The binder covers a patch of a BON domain-containing protein from Alphaproteobacteria where a histidine-bearing loop lies beside a helix carrying charged side chains and a leucine. All structures and binding effects described here are computed, and none has been measured.

Target: MTASDLEQLLIARLIRERGGTSQTWQRVLGKVIVRDTATHAHCNWDVRLNGTDAQCAAIEHLLDNVRLRHSIVTLD

Starting minibinder, 76 residues: SLLEEMENQEKQLKIYIKMYKQKIKNLKKKAKREGASQKIKDQIKETKKDRRQAKRLLKRVRKNIKEERRRQARNN

Modelled complex:
Amino acid sequence: MTASDLEQLLIARLIRERGGTSQTWQRVLGKVIVRDTATHAHCNWDVRLNGTDAQCAAIEHLLDNVRLRHSIVTLD
Amino acid sequence: SLLEEMENQEKQLKIYIKMYKQKIKNLKKKAKREGASQKIKDQIKETKKDRRQAKRLLKRVRKNIKEERRRQARNN
Repeated sequence: MTASDLEQLLIARLIRERGGTSQTWQRVLGKVIVRDTATHAHCNWDVRLNGTDAQCAAIEHLLDNVRLRHSIVTLD
Repeated sequence: SLLEEMENQEKQLKIYIKMYKQKIKNLKKKAKREGASQKIKDQIKETKKDRRQAKRLLKRVRKNIKEERRRQARNN
């Protein structure tokens, strides 16, 4: 799974669970950041959320579920 | 099985959490020995963030295991 695949998965799940549009969730999620597994062994990706504290808190549960299923991604 | 996957994930997260704890200890010792450079301070901060995220994921996996055991017990 690549970072682009992960972004599309996250957007699809957010639309399913919370509604809205792909463009909205792309803006909120920002860019998927991929890090070295040597230093980030449990999960090598993160997102820098661009939303209100309420928006960020609301989706953290979904992000953690995705981290458990797709902990390691590759760069595009 | 699903339960086996969750139990393996729990074991892996425990290992990663212990690894992060030891890395923080080693970085703190290095800081005392050599002076706390900005690089060492940043490494400690980032490793603490990784440990907190891994601990949050472990709590979620344990909840998922408990729910799955209850679901399997109802079906038997």

The binder's Tyr16 and Tyr20, on its first helix, join Asp50, Gln53 and Ala54, on its second, around His42 in the target loop. Further along the second helix, Arg56, Leu57, Arg60 and Val61 face the target helix around Asp64 and Leu68.

Round 1. The binder's Tyr20 hydrogen-bonds to target Ala41 and His42, while its Asp50 rests against target His40 and His42. What do Y20T and D50E do?

Result: Predicted binding is essentially unchanged, and the start remains the running best. Thr20 has no steady contact, and Glu50 forms a salt bridge with target Arg35. The binder shifts, bringing its Gln12 and Leu13 against target His42, which may offset the losses.

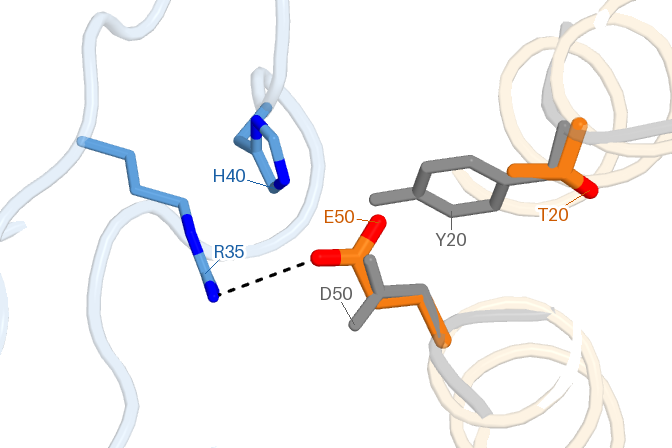
D50E and Y20T near target Arg35 and His40, with the old binder laid onto the new pose, old side chains gray, new ones orange and target residues blue. Only one of the repeated predictions is pictured each time, with dashes for its possible hydrogen bonds; the text goes by what most predictions agree on, which may be fewer bonds.

Round 2. Near Asp50, the binder's Gln53 hydrogen-bonds to target His42 and touches Arg67. How do D50F and Q53E fare?

Result: The variant ranks worse. Phe50 lies against target Arg35 and His40. Glu53 keeps the hydrogen bond and gains a salt bridge with target Arg67, but sits near target Asp46, so repulsion may contribute.

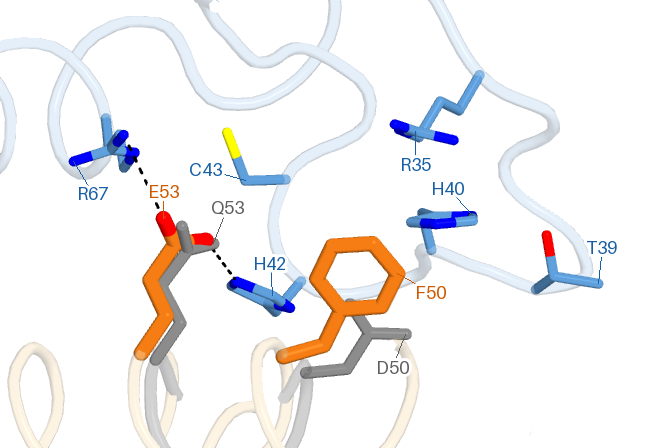
Q53E and D50F among target Arg35, His40, His42 and Arg67.

Round 3. What if Q53Y alone replaces that glutamine between target His42 and Arg67?

Result: Predicted binding is greatly reduced, and the binder cannot be placed reliably. An aromatic ring may be too bulky for this space.

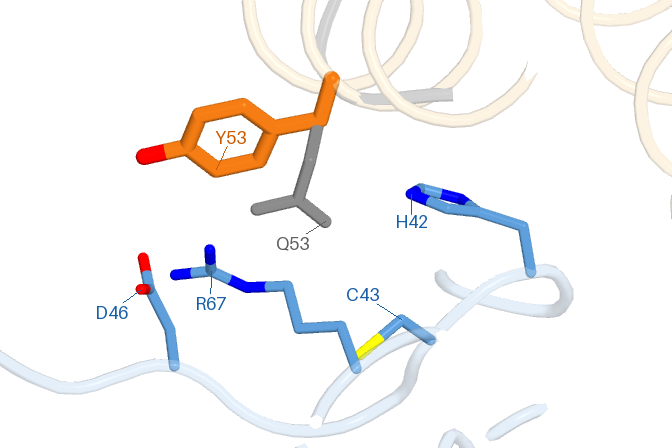
Q53Y with target His42, Asp46 and Arg67.

Round 4. Binder Tyr16 covers target Ala41 and His42, and binder Arg56 forms salt bridges with target Glu60 and Asp64. What follows from Y16L and R56K?

Result: The pair ranks far worse, with no dependable bound arrangement. Leucine lacks the ring's broad face and lysine has fewer ways to hydrogen-bond than arginine, so either could be responsible.

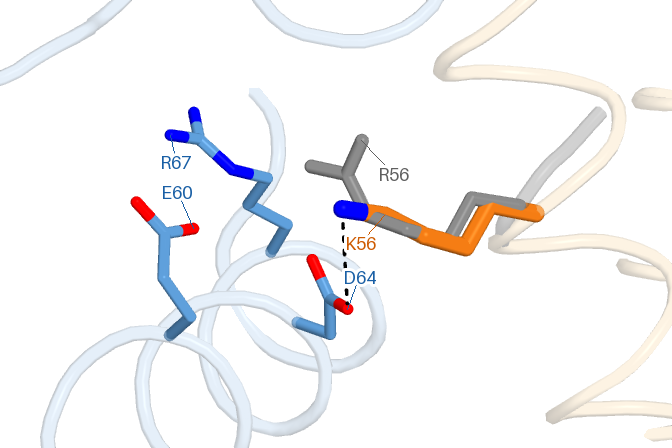
R56K beside target Glu60, Asp64 and Arg67.

Round 5. The binder's Val61 touches target Leu68. What happens when V61D accompanies Q53A, which removes the amide bonded to target His42?

Result: These replacements are expected to hurt badly, and the binder's position becomes uncertain. Losing a hydrogen bond and putting a charge against leucine are both plausible costs.

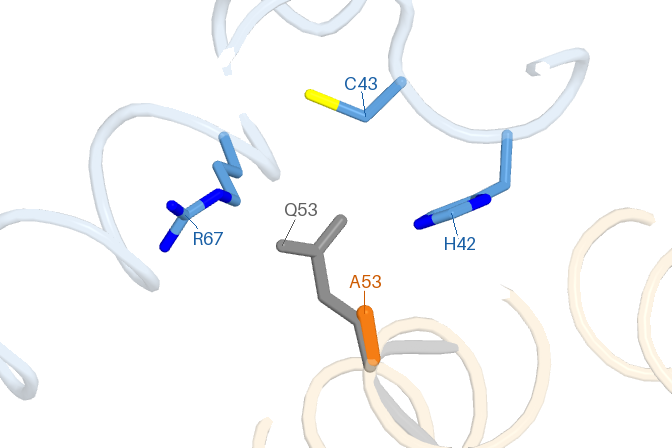
Q53A near target His42 and Arg67, with the variant laid onto the earlier pose.

Round 6. Binder Gln9 hydrogen-bonds to the backbone of target Leu68, the residue that binder Val61 touches. What about Q9Y with V61T?

Result: This combination is predicted to be strongly deleterious, and no convincing complex emerges. Added bulk at position 9 or a hydroxyl at 61 might disturb the fit.

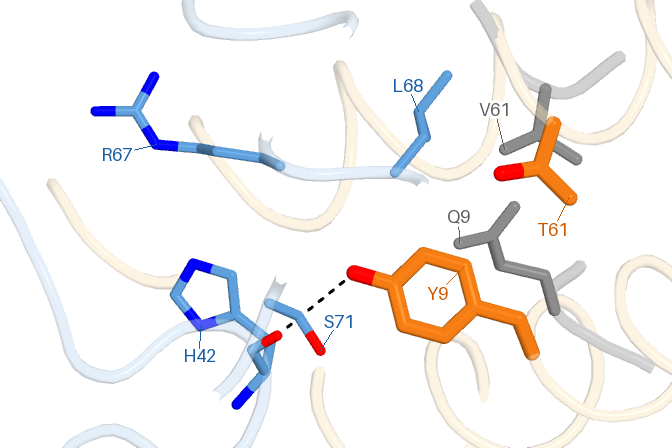
Q9Y and V61T around target Arg67, Leu68 and Ser71.

Round 7. Binder Arg60 hydrogen-bonds to target His61, pairs with Asp64 and touches Leu68. How does R60L do alongside Q9M, which removes the amide bonded to that leucine's backbone?

Result: The pair is predicted to be neutral and is not kept. Met9 only grazes target Leu68, while Leu60 settles against target Asp64, Asn65 and Leu68. Its packing may compensate for the lost polar bonds.

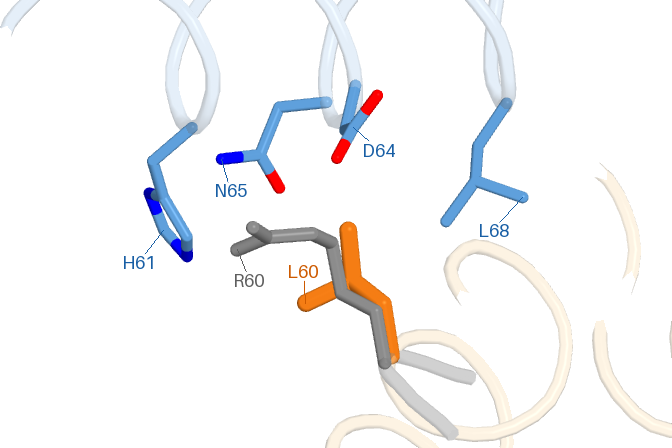
R60L facing target His61, Asp64, Asn65 and Leu68.

Round 8. The binder's Tyr16 and Ala54 both touch target His42. What comes of Y16S with A54Y?

Result: Predicted binding is sharply reduced, leaving no trustworthy contacts to inspect. Serine may leave the loop uncovered, or the new tyrosine may crowd it.

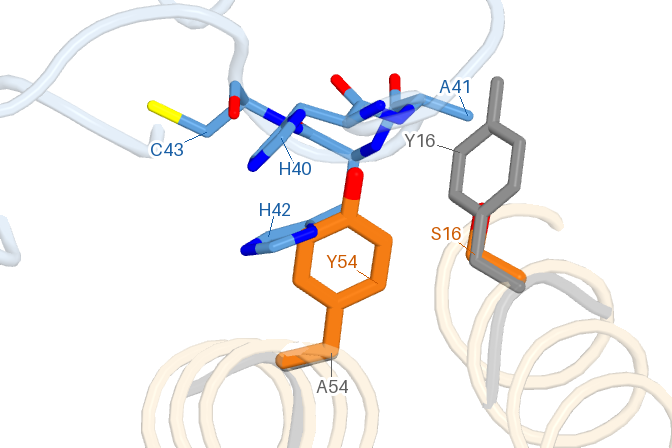
A54Y and Y16S near target Ala41 and His42, with the variant laid onto the earlier pose.

Round 9. What does V61Q do to the binder's contact with target Leu68?

Result: The design ranks better and becomes the running best. Gln61 still leans on that leucine, so the contacts alone do not explain the gain. Its flexible chain may offer carbon atoms for packing while leaving the amide in water.

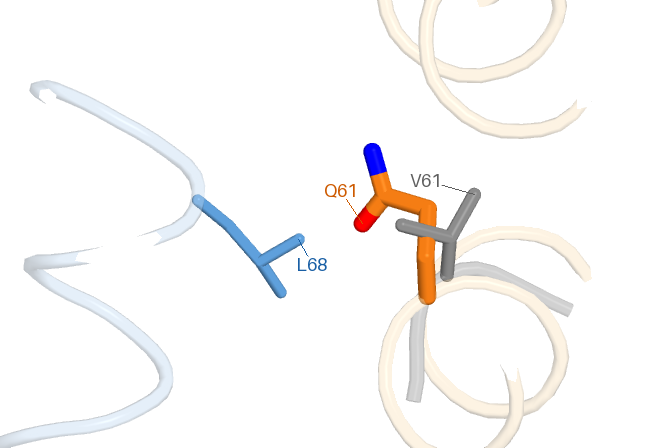
V61Q beside target Leu68.

Round 10. Binder Ala31 has no steady target contact, and binder Gln61 meets target Leu68. How do A31L and Q61V compare?

Result: They rank worse. Leu31 makes no lasting contact either, and Val61 still touches the leucine. Undoing the previous round's replacement probably accounts for the decline.

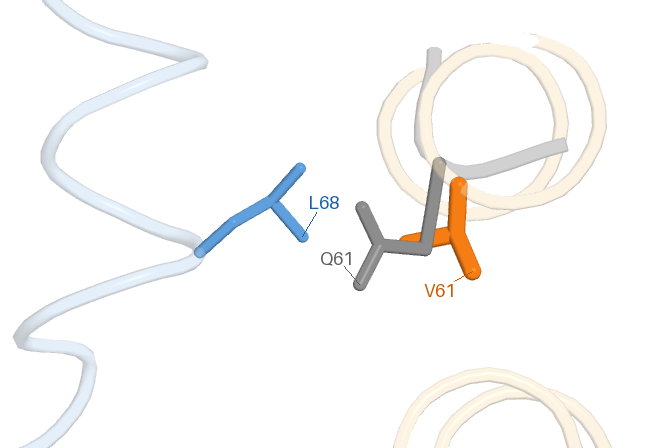
Q61V beside target Leu68.

Round 11. The binder's Lys23 just brushes target Thr39. Its Arg56 pairs with target Glu60 and Asp64 but lies near the target's positive Arg67. What do K23R and R56H bring?

Result: Predicted binding is improved, and both join the running best. Arg23 hydrogen-bonds to the backbone of target Ala38 and Thr39, and His56 to target Asp64. The benefit could come from a better hold on the loop, less repulsion, or both.

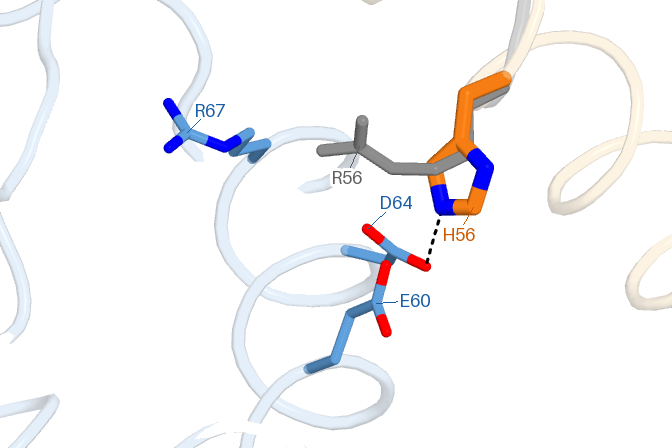
R56H with target Glu60, Asp64 and Arg67.

Round 12. Binder Leu2 scarcely reaches target Arg69, while binder Ala54 sits against target His42. What is the effect of L2Y and A54L?

Result: The variant ranks far worse, although Tyr2 hydrogen-bonds to that arginine and Leu54 still meets the histidine. Binder Tyr20 trades its backbone bonds with target Ala41 and His42 for one with Thr39, suggesting a disturbed fit at the loop.

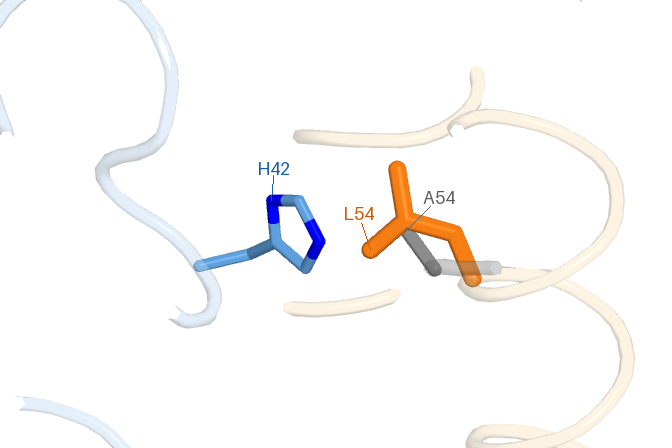
A54L against target His42.

Round 13. Binder Arg23 bonds to the target loop's backbone, and binder Leu57 nestles among target Asp64, Arg67 and Leu68. Where do R23I and L57V lead?

Result: Together they are expected to hurt severely, and the binder has no clear placement. Isoleucine's side chain cannot hydrogen-bond, and valine may be too short to fill leucine's space.

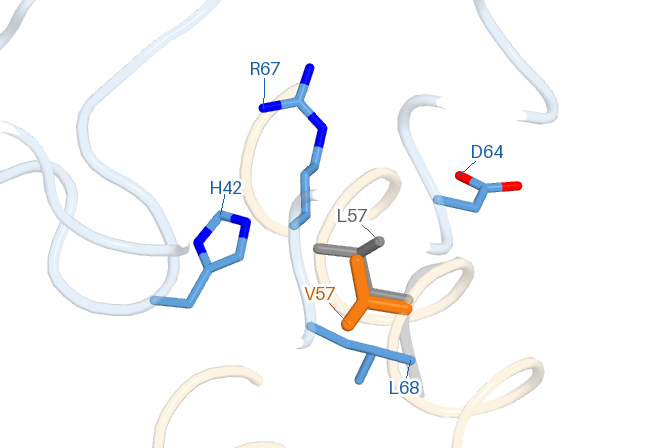
L57V among target Asp64, Arg67 and Leu68.

Round 14. What if Q61Y puts a ring where the binder's glutamine meets target Leu68?

Result: The replacement is predicted to be highly deleterious, with no reliable bound structure. Tyrosine is perhaps too large and rigid here.

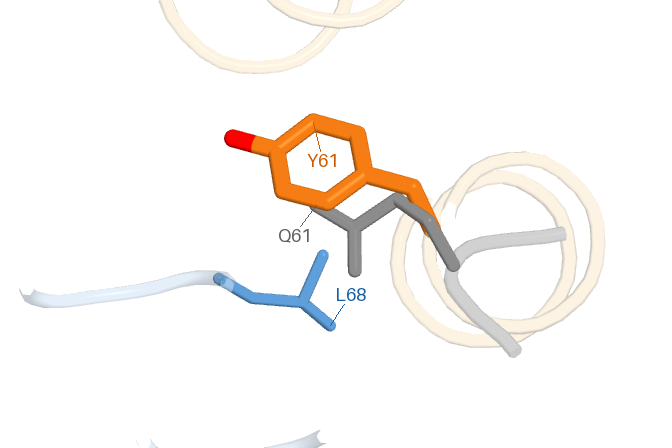
Q61Y beside target Leu68.

Round 15. Binder Asp50 touches target His40 and His42, and binder Arg60 engages target His61, Asp64 and Leu68. How does D50N combine with R60L?

Result: The pair is expected to help, and both are carried forward. Asn50 keeps the histidine contacts and adds a hydrogen bond to the backbone of target Thr39, while Leu60 lies against target Asp64 and Leu68. Asparagine can donate hydrogen bonds, unlike charged aspartate, which may matter, but neither replacement is tested alone.

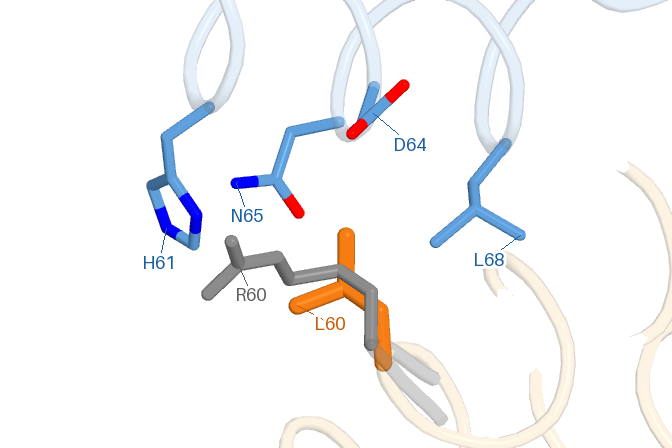
R60L with target His61, Asp64, Asn65 and Leu68.

Round 16. What does A54L do by itself, where the binder's alanine touches target His42?

Result: Predicted binding is reduced. Leu54 keeps that contact and binder Gln9 regains its bond to target Leu68, so the contacts offer no clear explanation. The space may simply suit a smaller residue.

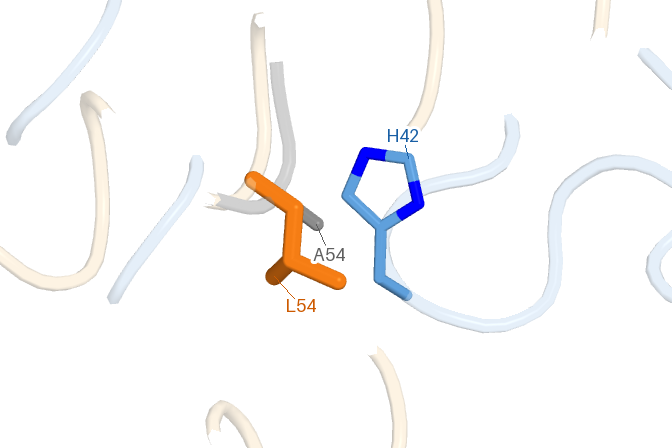
A54L next to target His42.

Round 17. In the running best, Arg23 only skims target Ala38 and Thr39, and Gln61 rests on target Leu68. What happens with R23K and Q61V?

Result: The design ranks worse. Lys23 hardly reaches target Thr39, Val61 only grazes target Leu68, and binder Asn64 loses its hydrogen bond to target Asn65. Round 9 suggests that the valine contributes, while lysine's share is unknown.

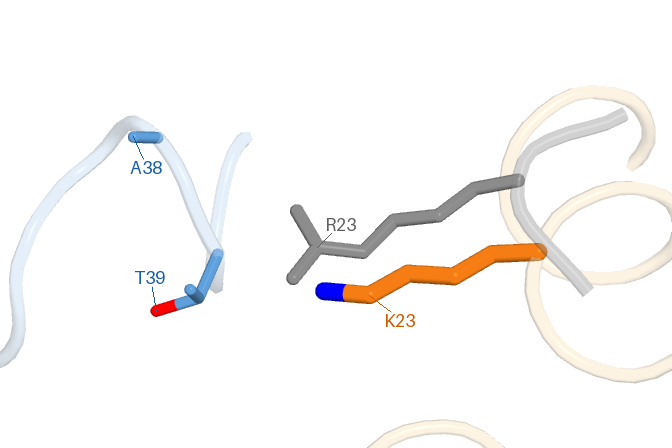
R23K near target Ala38 and Thr39.

The overall best is the design from round 15. It carries K23R, D50N, R56H, R60L and V61Q, ranks far better than the start, and has a confidently predicted interface.

Final design: SLLEEMENQEKQLKIYIKMYKQRIKNLKKKAKREGASQKIKDQIKETKKNRRQAKHLLKLQRKNIKEERRRQARNN

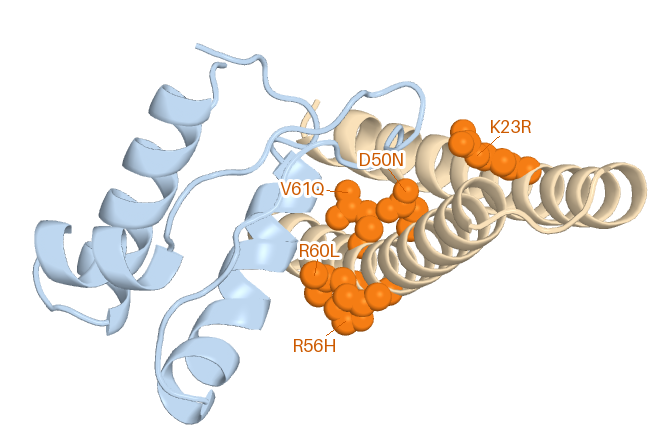
The whole final complex, with the target pale blue, the binder pale orange and side chains that differ from the start as orange spheres.

At the target loop, the predictions favor surrounding His42 with the binder's aromatic Tyr16 and Tyr20, neutral amides at 50 and 53, and a small alanine at 54. Tyr20 can be lost in one shifted arrangement, so it may not be essential. Arginine at binder position 23 can reach the loop's backbone, though not consistently.

Along the target helix, they favor binder leucines at 57 and 60 against target Asp64 and Leu68, histidine at 56 bonded to that aspartate, and glutamine at 61 beside the target leucine. Of the retained replacements, only V61Q shows its predicted benefit alone.

The clearest things to avoid on the binder are tyrosine at 53 or 61 and leucine at 54, each of which reduces predicted binding by itself. Shrinking Tyr16 or Leu57, or putting an acid at 53 or 61, also looks unfavorable, although that evidence comes only from paired replacements.